The target is a HicB-like antitoxin of toxin-antitoxin system domain-containing protein, from Pseudomonadota.

Target sequence: MKAFALAIYKDADNPTYGVVVPDVPGCYPCGDTIEAAIEDSKAAIKAHIEFMLENDLEVDLTTHSIEELRANADYADAIAWGIAEIDESNLSAKQTRFNVSWPEYLLAQVDRYAAENHDTRSGFLAKAALAEIERKTKAAI

Starting nanobody, numbered sequentially along its chain: QLQLVESGGGLVQAGGSMRLSCAASRNISNYDLGWHRQAPGKQRELVAKIFGGLASYADSVKGRFTISRDNTKNTVYLQMNSLKVEDTAVYYCAAMLPKGWKWYWGQGTQVTVSS

The two are predicted to dock like this:
């Protein structure tokens, strides 16, 4: 799960709230209420990240806190801030196939664990890789 | 500031085609551009956008709609083919500056698709 900060805007002559997602440039969430704009942000962020992945664009899912982002003058006109949570393991993306050489006993352990947890080999391995990348990134900070 | 004016809407039979235009009051080459629509009683939804020179579409319009822009005319277009009754909505042009928040909407143009 990743939590993306939402900067929410309302111009006087526009009936719709606009959203900027500072950590996901080029995303266009909006809504007729603040609550609708936050809800639309979940779908819009997922769709935009999937679009970037499908087109082989680099995706950086580094997130910043609302406190950090509010200090940036570029967002000074935001009337509200929100959060949209995204499960990056559920992203639909361009699939690729690659070969690995693994000890058979390790693969058997992976398959057993995935089956016991209602997962697939590929699904479990993707989640485990993301978790390890995140752990190493936070430790380096 | 930036003003956006949509045109080209109207009544069309299902299966037909229509082209919407959005005239901008200023140069749009530095803007991310998009089209949204809002059917009666529904939330406004993204239909198409241009980001990084690439077009992206809602699943409901893929293969039928095409977004494009002409920077020399400060105009963005939505070509709509194979129109369905469920495409009936007010269509809004939108523009956003990527580096700072400037979010602009047009006033909208009605598209009505009859069976």
């Amino acid at each position: 799960m990743k939590a993306f900060a939402l900067a929410i805007y309302k111009d006087a002559d526009n009936p719709t709230y606009g959203v900027v997602v500072p950590d996901v440039p080029g995303c266009y969430p909006c809504g007729d209420t603040i609550e609708a704009a936050i809800e639309d942000s979940k779908a819009a962020i997922k769709a935009h990240i999937e679009f970037m992945l499908e087109n082989d664009l680099e995706v950086d899912l580094t997130t910043h806190s609302i406190e950090e982002l509010r200090a940036n003058a570029d967002y000074a006109d935001a009337i509200a801030w929100g959060i949209a949570e995204i499960d990056e393991s559920n992203l639909s993306a361009k699939q690729t196939r690659f070969n690995v050489s693994w000890p058979e006993y390790l693969l058997a352990q992976v398959d057993r664990y995935a089956a016991e947890n209602h997962d697939t080999r590929s699904g479990f391995l993707a989640k485990a890789a993301l978790a390890e990348i995140e752990r190493k990134t936070k430790a380096a900070i | 500031q930036l003003q956006l004016v949509e045109s080209g809407g109207g009544l069309v039979q299902a299966g037909g085609s229509m082209r919407l235009s959005c005239a901008a009051s200023r140069n749009i080459s530095n803007y991310d551009l998009g089209w949204h629509r809002q059917a009666p009683g529904k939330q406004r939804e993204l239909v198409a956008k241009i980001f990084g020179g690439l077009a992206s579409y809602a699943d409901s319009v893929k293969g039928r709609f095409t977004i494009s822009r002409d920077n020399t005319k400060n105009t963005v277009y939505l070509q709509m083919n194979s129109l369905k009754v469920e495409d009936t909505a007010v269509y809004y042009c939108a523009a956003m500056l990527p580096k700072g928040w400037k979010w602009y909407w047009g006033q909208g143009t009605q598209v009505t698709v009859s069976s």

Every structure and outcome here comes from comparing computed models of the complex, and none is measured.

## Candidate 1: L54P

Q: Is the L54P variant predicted to bind more tightly or more loosely than the starting design?

A: Far more loosely. In the binder's CDR2 loop, Leu54 rests against the target's Phe51 and Asn55. With proline, the nanobody has no reliable placement, perhaps because proline shortens that hydrophobic contact and constrains the backbone.

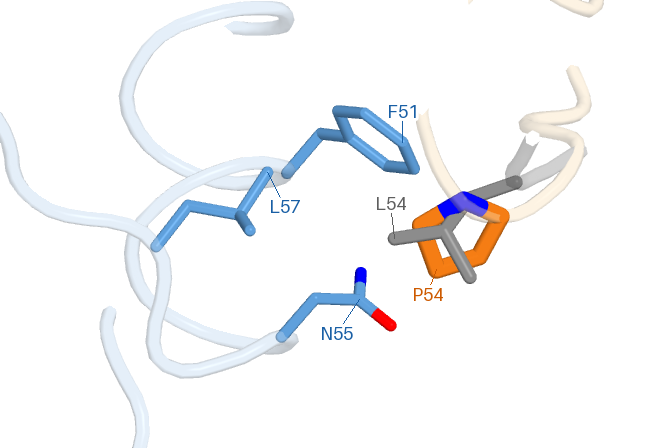
L54P overlaid on the earlier pose, with the old side chain gray, the new one orange, and target Phe51, Asn55 and Leu57 blue. In every panel, a dashed line is a polar contact in that particular model; the description keeps to bonds found in a majority of the models.

## Candidate 2: D32Y

Q: Does D32Y hurt or help predicted binding?

A: It hurts badly. The binder's Asp32, in CDR1, touches target Tyr28 and hydrogen-bonds to it. Tyrosine leaves the binding mode uncertain, and its ring may be too bulky here.

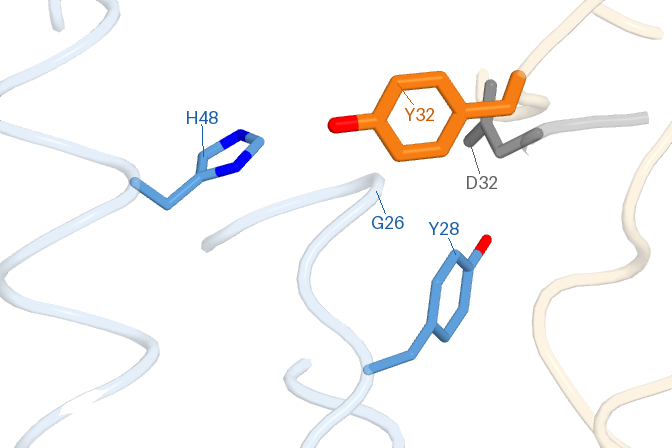
D32Y beside target Gly26, Tyr28 and His48.

## Candidate 3: W103D

Q: Does W103D strengthen or weaken the modelled complex?

A: It weakens it greatly. Trp103, in the binder's CDR3, lies against target Tyr28 and Cys30. Aspartate yields no dependable pose, plausibly because a small charged group cannot stand in for a broad nonpolar surface.

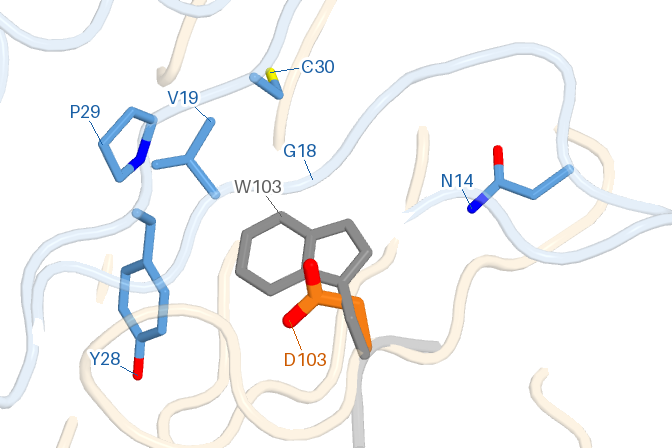
W103D overlaid on the earlier pose, near target Asn14, Gly18, Tyr28 and Cys30.

## Candidate 4: W103T

Q: Should we expect tighter or looser binding from W103T?

A: Looser, so the start remains the running best. Threonine makes a backbone hydrogen bond to target Asn14 but gives up tryptophan's contacts with Tyr28 and Cys30. An uncharged replacement also suffers, which suggests that size matters here.

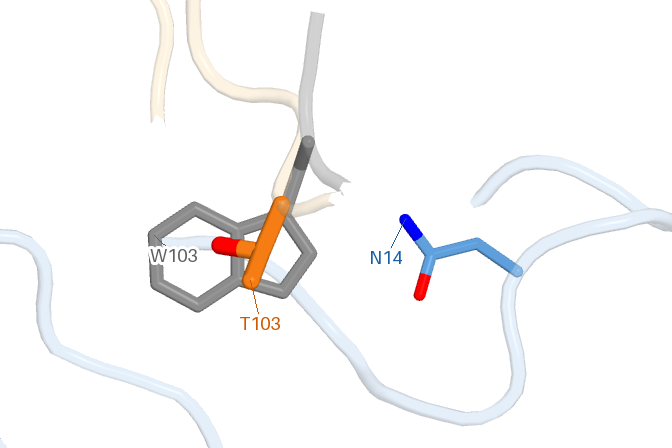
W103T near target Asn14, with the old binder overlaid on the new pose.

## Candidate 5: S56F

Q: Is S56F computed to hurt or help binding?

A: It helps, and joins the running best. Ser56 in CDR2 touches only Phe51 of the target, while phenylalanine also reaches Ala47. The larger ring probably covers this nonpolar helix face better.

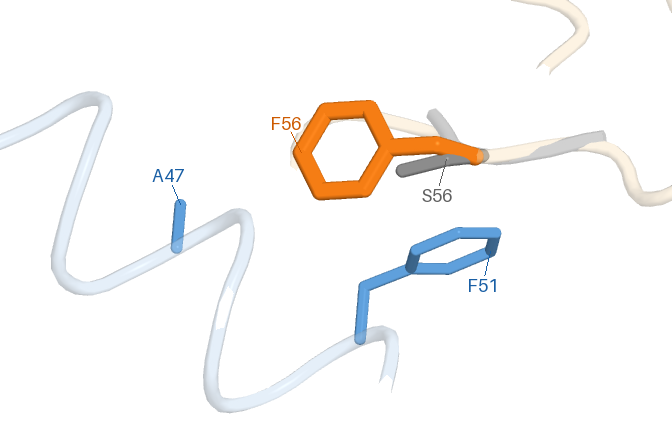
S56F beside target Ala47 and Phe51.

## Candidate 6: D32A, M96F, W103D

Q: Do D32A, M96F and W103D together strengthen or weaken the predicted complex?

A: They weaken it sharply. All three original binder residues touch target Tyr28, and without them no convincing arrangement emerges. W103D is damaging alone and may be enough to explain this, leaving the other two unjudged.

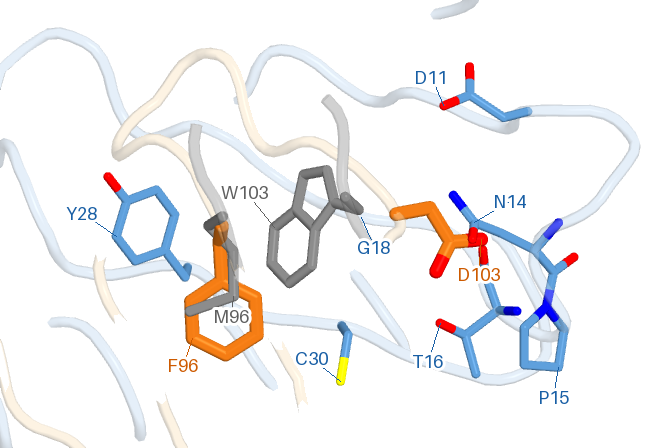
W103D and M96F overlaid on the earlier pose, near target Asn14, Gly18, Tyr28 and Cys30.

## Candidate 7: D32E

Q: Is the D32E variant modelled to bind more tightly or more loosely than the running best?

A: More loosely. Glutamate keeps the charge and still touches target Tyr28, but the hydrogen bond disappears. Its extra methylene probably carries the carboxylate out of position.

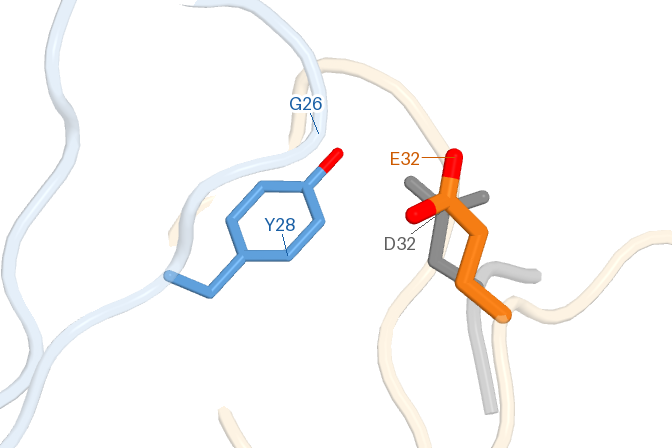
D32E beside target Gly26 and Tyr28.

## Candidate 8: M96I

Q: Does M96I hurt or help the expected binding?

A: It helps, and is carried forward. Both side chains at this CDR3 position meet target Tyr28, so that contact alone does not explain the gain. The stiffer, branched isoleucine may seat the loop better. In the framework, binder Gln43 gains a hydrogen bond to the backbone of target Asp32, while binder Trp105 loses one to target Thr16.

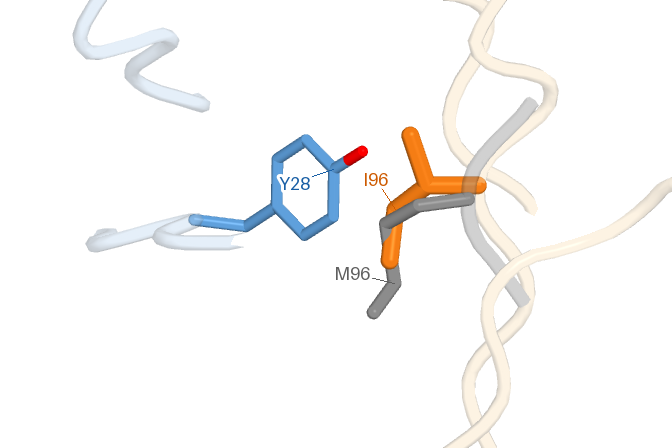
M96I beside target Tyr28.

## Candidate 9: F56M

Q: Does F56M strengthen or weaken the computed complex?

A: It does neither, and Phe56 stays. Methionine covers the same target Ala47 and Phe51 and adds His48, suggesting that nonpolar bulk serves without a ring. Among other shifts, binder Lys102 loses salt bridges to target Asp11 and Asp13, with no evident net cost.

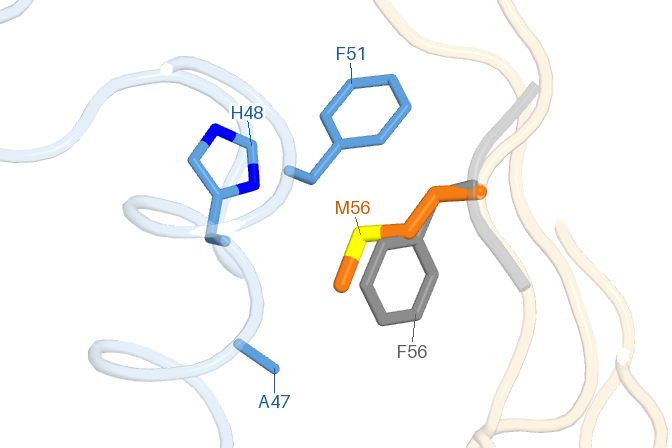
F56M beside target Ala47, His48 and Phe51.

## Candidate 10: W103F

Q: Is predicted binding tighter or looser with W103F?

A: About the same, so it is not adopted here. Like tryptophan, phenylalanine contacts target Gly18, Val19 and Tyr28. It trades Cys30 and the backbone hydrogen bond to Asn14 for Tyr9 and Val20. Either ring seems to suit these target strands.

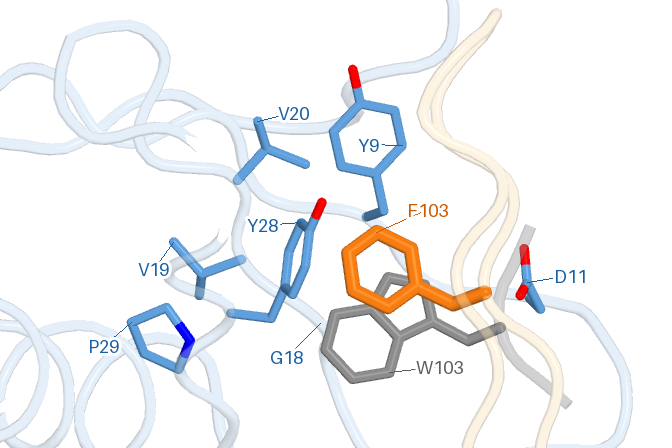
W103F among target Tyr9, Gly18, Val19, Val20 and Tyr28.

## Candidate 11: A55P, W101P, W103F

Q: Do A55P, W101P and W103F together hurt or help modelled binding?

A: They help, and all three enter the running best. In CDR2, Pro55 only grazes target Phe51, as alanine does. In CDR3, Pro101 keeps tryptophan's contacts with target Tyr9, Val20 and Tyr75, but loses Tyr28 and a hydrogen bond to the Asp74 backbone. Binder Phe103 reaches target Tyr9 and Val20, this time retaining the backbone bond to Asn14.

The prolines may stiffen their loops in a useful shape, though no single replacement can take the credit.

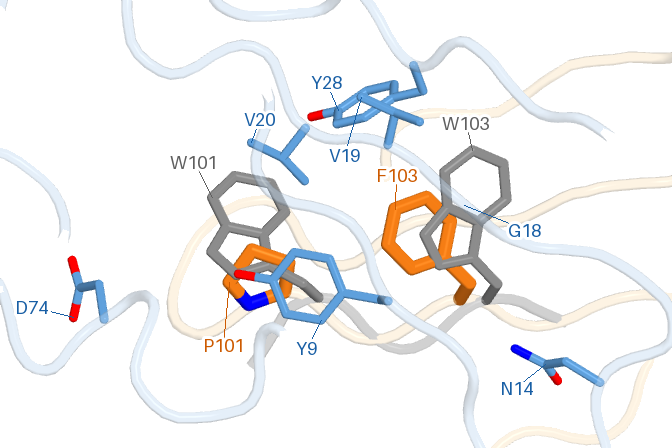
W103F and W101P near target Tyr9, Asn14, Val20, Tyr28 and Asp74.

## Candidate 12: D32I, K99R, P101Y

Q: Are D32I, K99R and P101Y expected to strengthen or weaken the complex?

A: They weaken the modelled complex severely. Binder Ile32 touches target Gly26 and Tyr28 but can hydrogen-bond to Tyr28 only through its backbone. In CDR3, Arg99 loses lysine's contact with target Asp74. Tyr101 keeps target Tyr75 and makes a backbone hydrogen bond to Tyr9, but leaves Val20.

Binder Phe103 also loses its hold on target Tyr9 and Asn14. New framework hydrogen bonds apparently cannot compensate, and the blame cannot be divided.

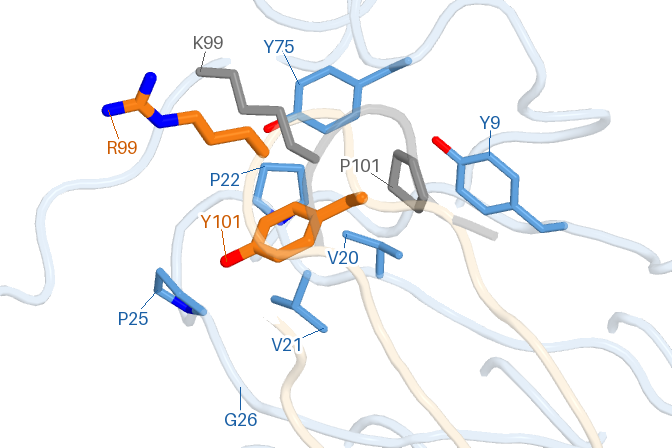
P101Y and K99R near target Tyr9, Val20 and Tyr75.

## Candidate 13: P55T

Q: Is the P55T variant computed to bind more tightly or more loosely?

A: Neither, and Pro55 stays. Both residues merely brush target Phe51, although neighboring CDR2 residues shed some packing with threonine. Proline therefore seems dispensable at this position.

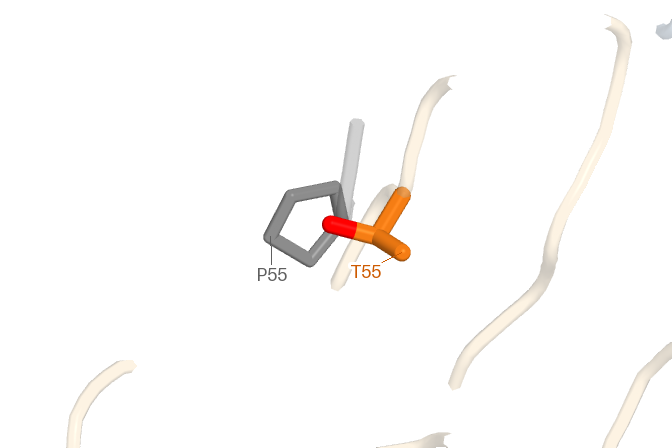
P55T, with no target residue close enough to draw.

## Candidate 14: I96W, P101W, F103M

Q: Do I96W, P101W and F103M hurt or help predicted binding?

A: They hurt. Binder Trp96 still meets target Tyr28, while Trp101 keeps target Tyr9 but exchanges Val20 and Tyr75 for Asp11 and Asp77. Binder Met103 retains the backbone bond to target Asn14, but its packing shrinks to Gly18. Thinner nonpolar coverage is a plausible cause, though no replacement is isolated.

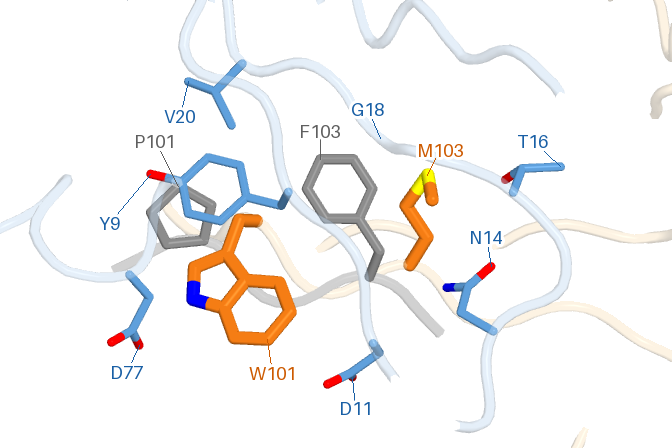
F103M and P101W near target Tyr9, Asp11, Asn14, Gly18 and Asp77.

## Candidate 15: F103Y

Q: Does F103Y strengthen or weaken the modelled complex?

A: It weakens it greatly. Tyrosine keeps most of phenylalanine's packing and hydrogen-bonds to the backbone of target Val19, but loses Tyr9 and the bond to Asn14. Fitting a hydroxyl into this largely nonpolar site may cost more than the new bond repays.

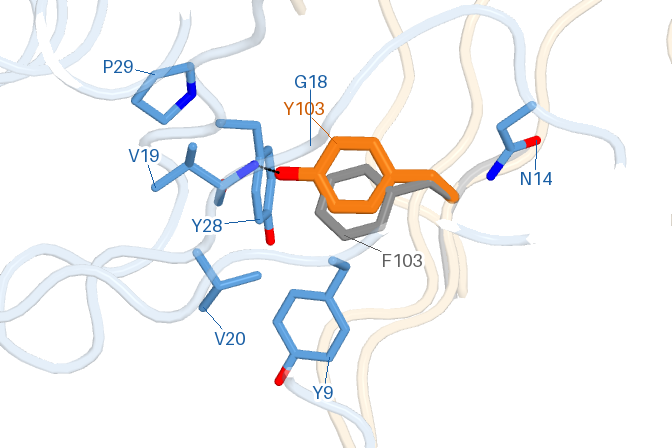
F103Y among target Tyr9, Asn14, Val19, Val20 and Tyr28.

## Candidate 16: G100D

Q: Should G100D make predicted binding tighter or looser?

A: Neither, so the running best stands. Gly100 in CDR3 hardly reaches target Asp74, and aspartate puts a negative charge near target Asp77. Surrounding water may soften the repulsion.

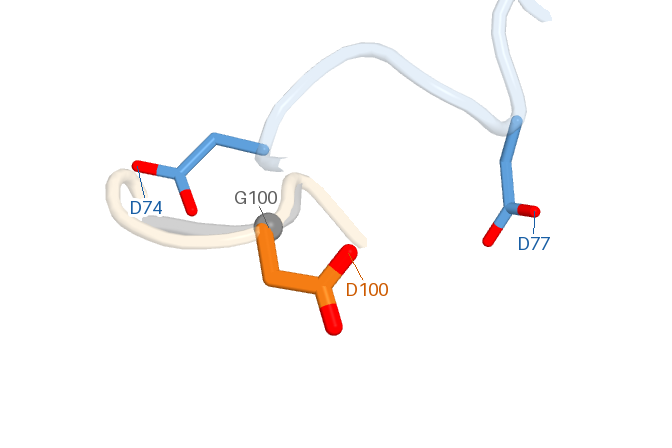
G100D near target Asp74 and Asp77.

## What the predictions favor

The best design overall is candidate 11. It carries A55P, S56F, M96I, W101P and W103F, and is predicted to bind far better than the start, with a confidently modelled interface.

Final sequence: QLQLVESGGGLVQAGGSMRLSCAASRNISNYDLGWHRQAPGKQRELVAKIFGGLPFYADSVKGRFTISRDNTKNTVYLQMNSLKVEDTAVYYCAAILPKGPKFYWGQGTQVTVSS

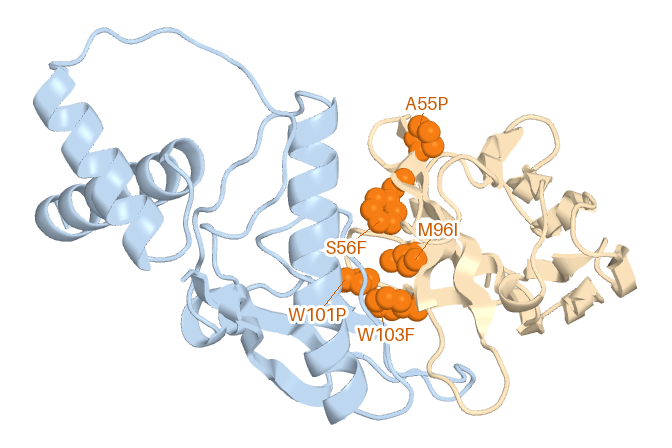
The final complex, with the target pale blue, the binder pale orange and side chains that differ from the start as orange spheres.

Around target Tyr28, the predictions favor a short hydrogen-bonding aspartate at binder position 32 and isoleucine at 96. The target's strands suit phenylalanine or tryptophan at binder position 103, with Phe103 beside Pro101 in the best combination.

The helix around target Phe51 favors nonpolar side chains from CDR2: leucine at 54 and phenylalanine or methionine at 56. Binder Gln38, Lys49, Phe51 and Trp105 also contact the target but are never varied, while positions 55 and 100 tolerate the replacements tried.

The models argue against proline at binder position 54, against glutamate or tyrosine at 32, and against a small polar residue or a ring hydroxyl at 103.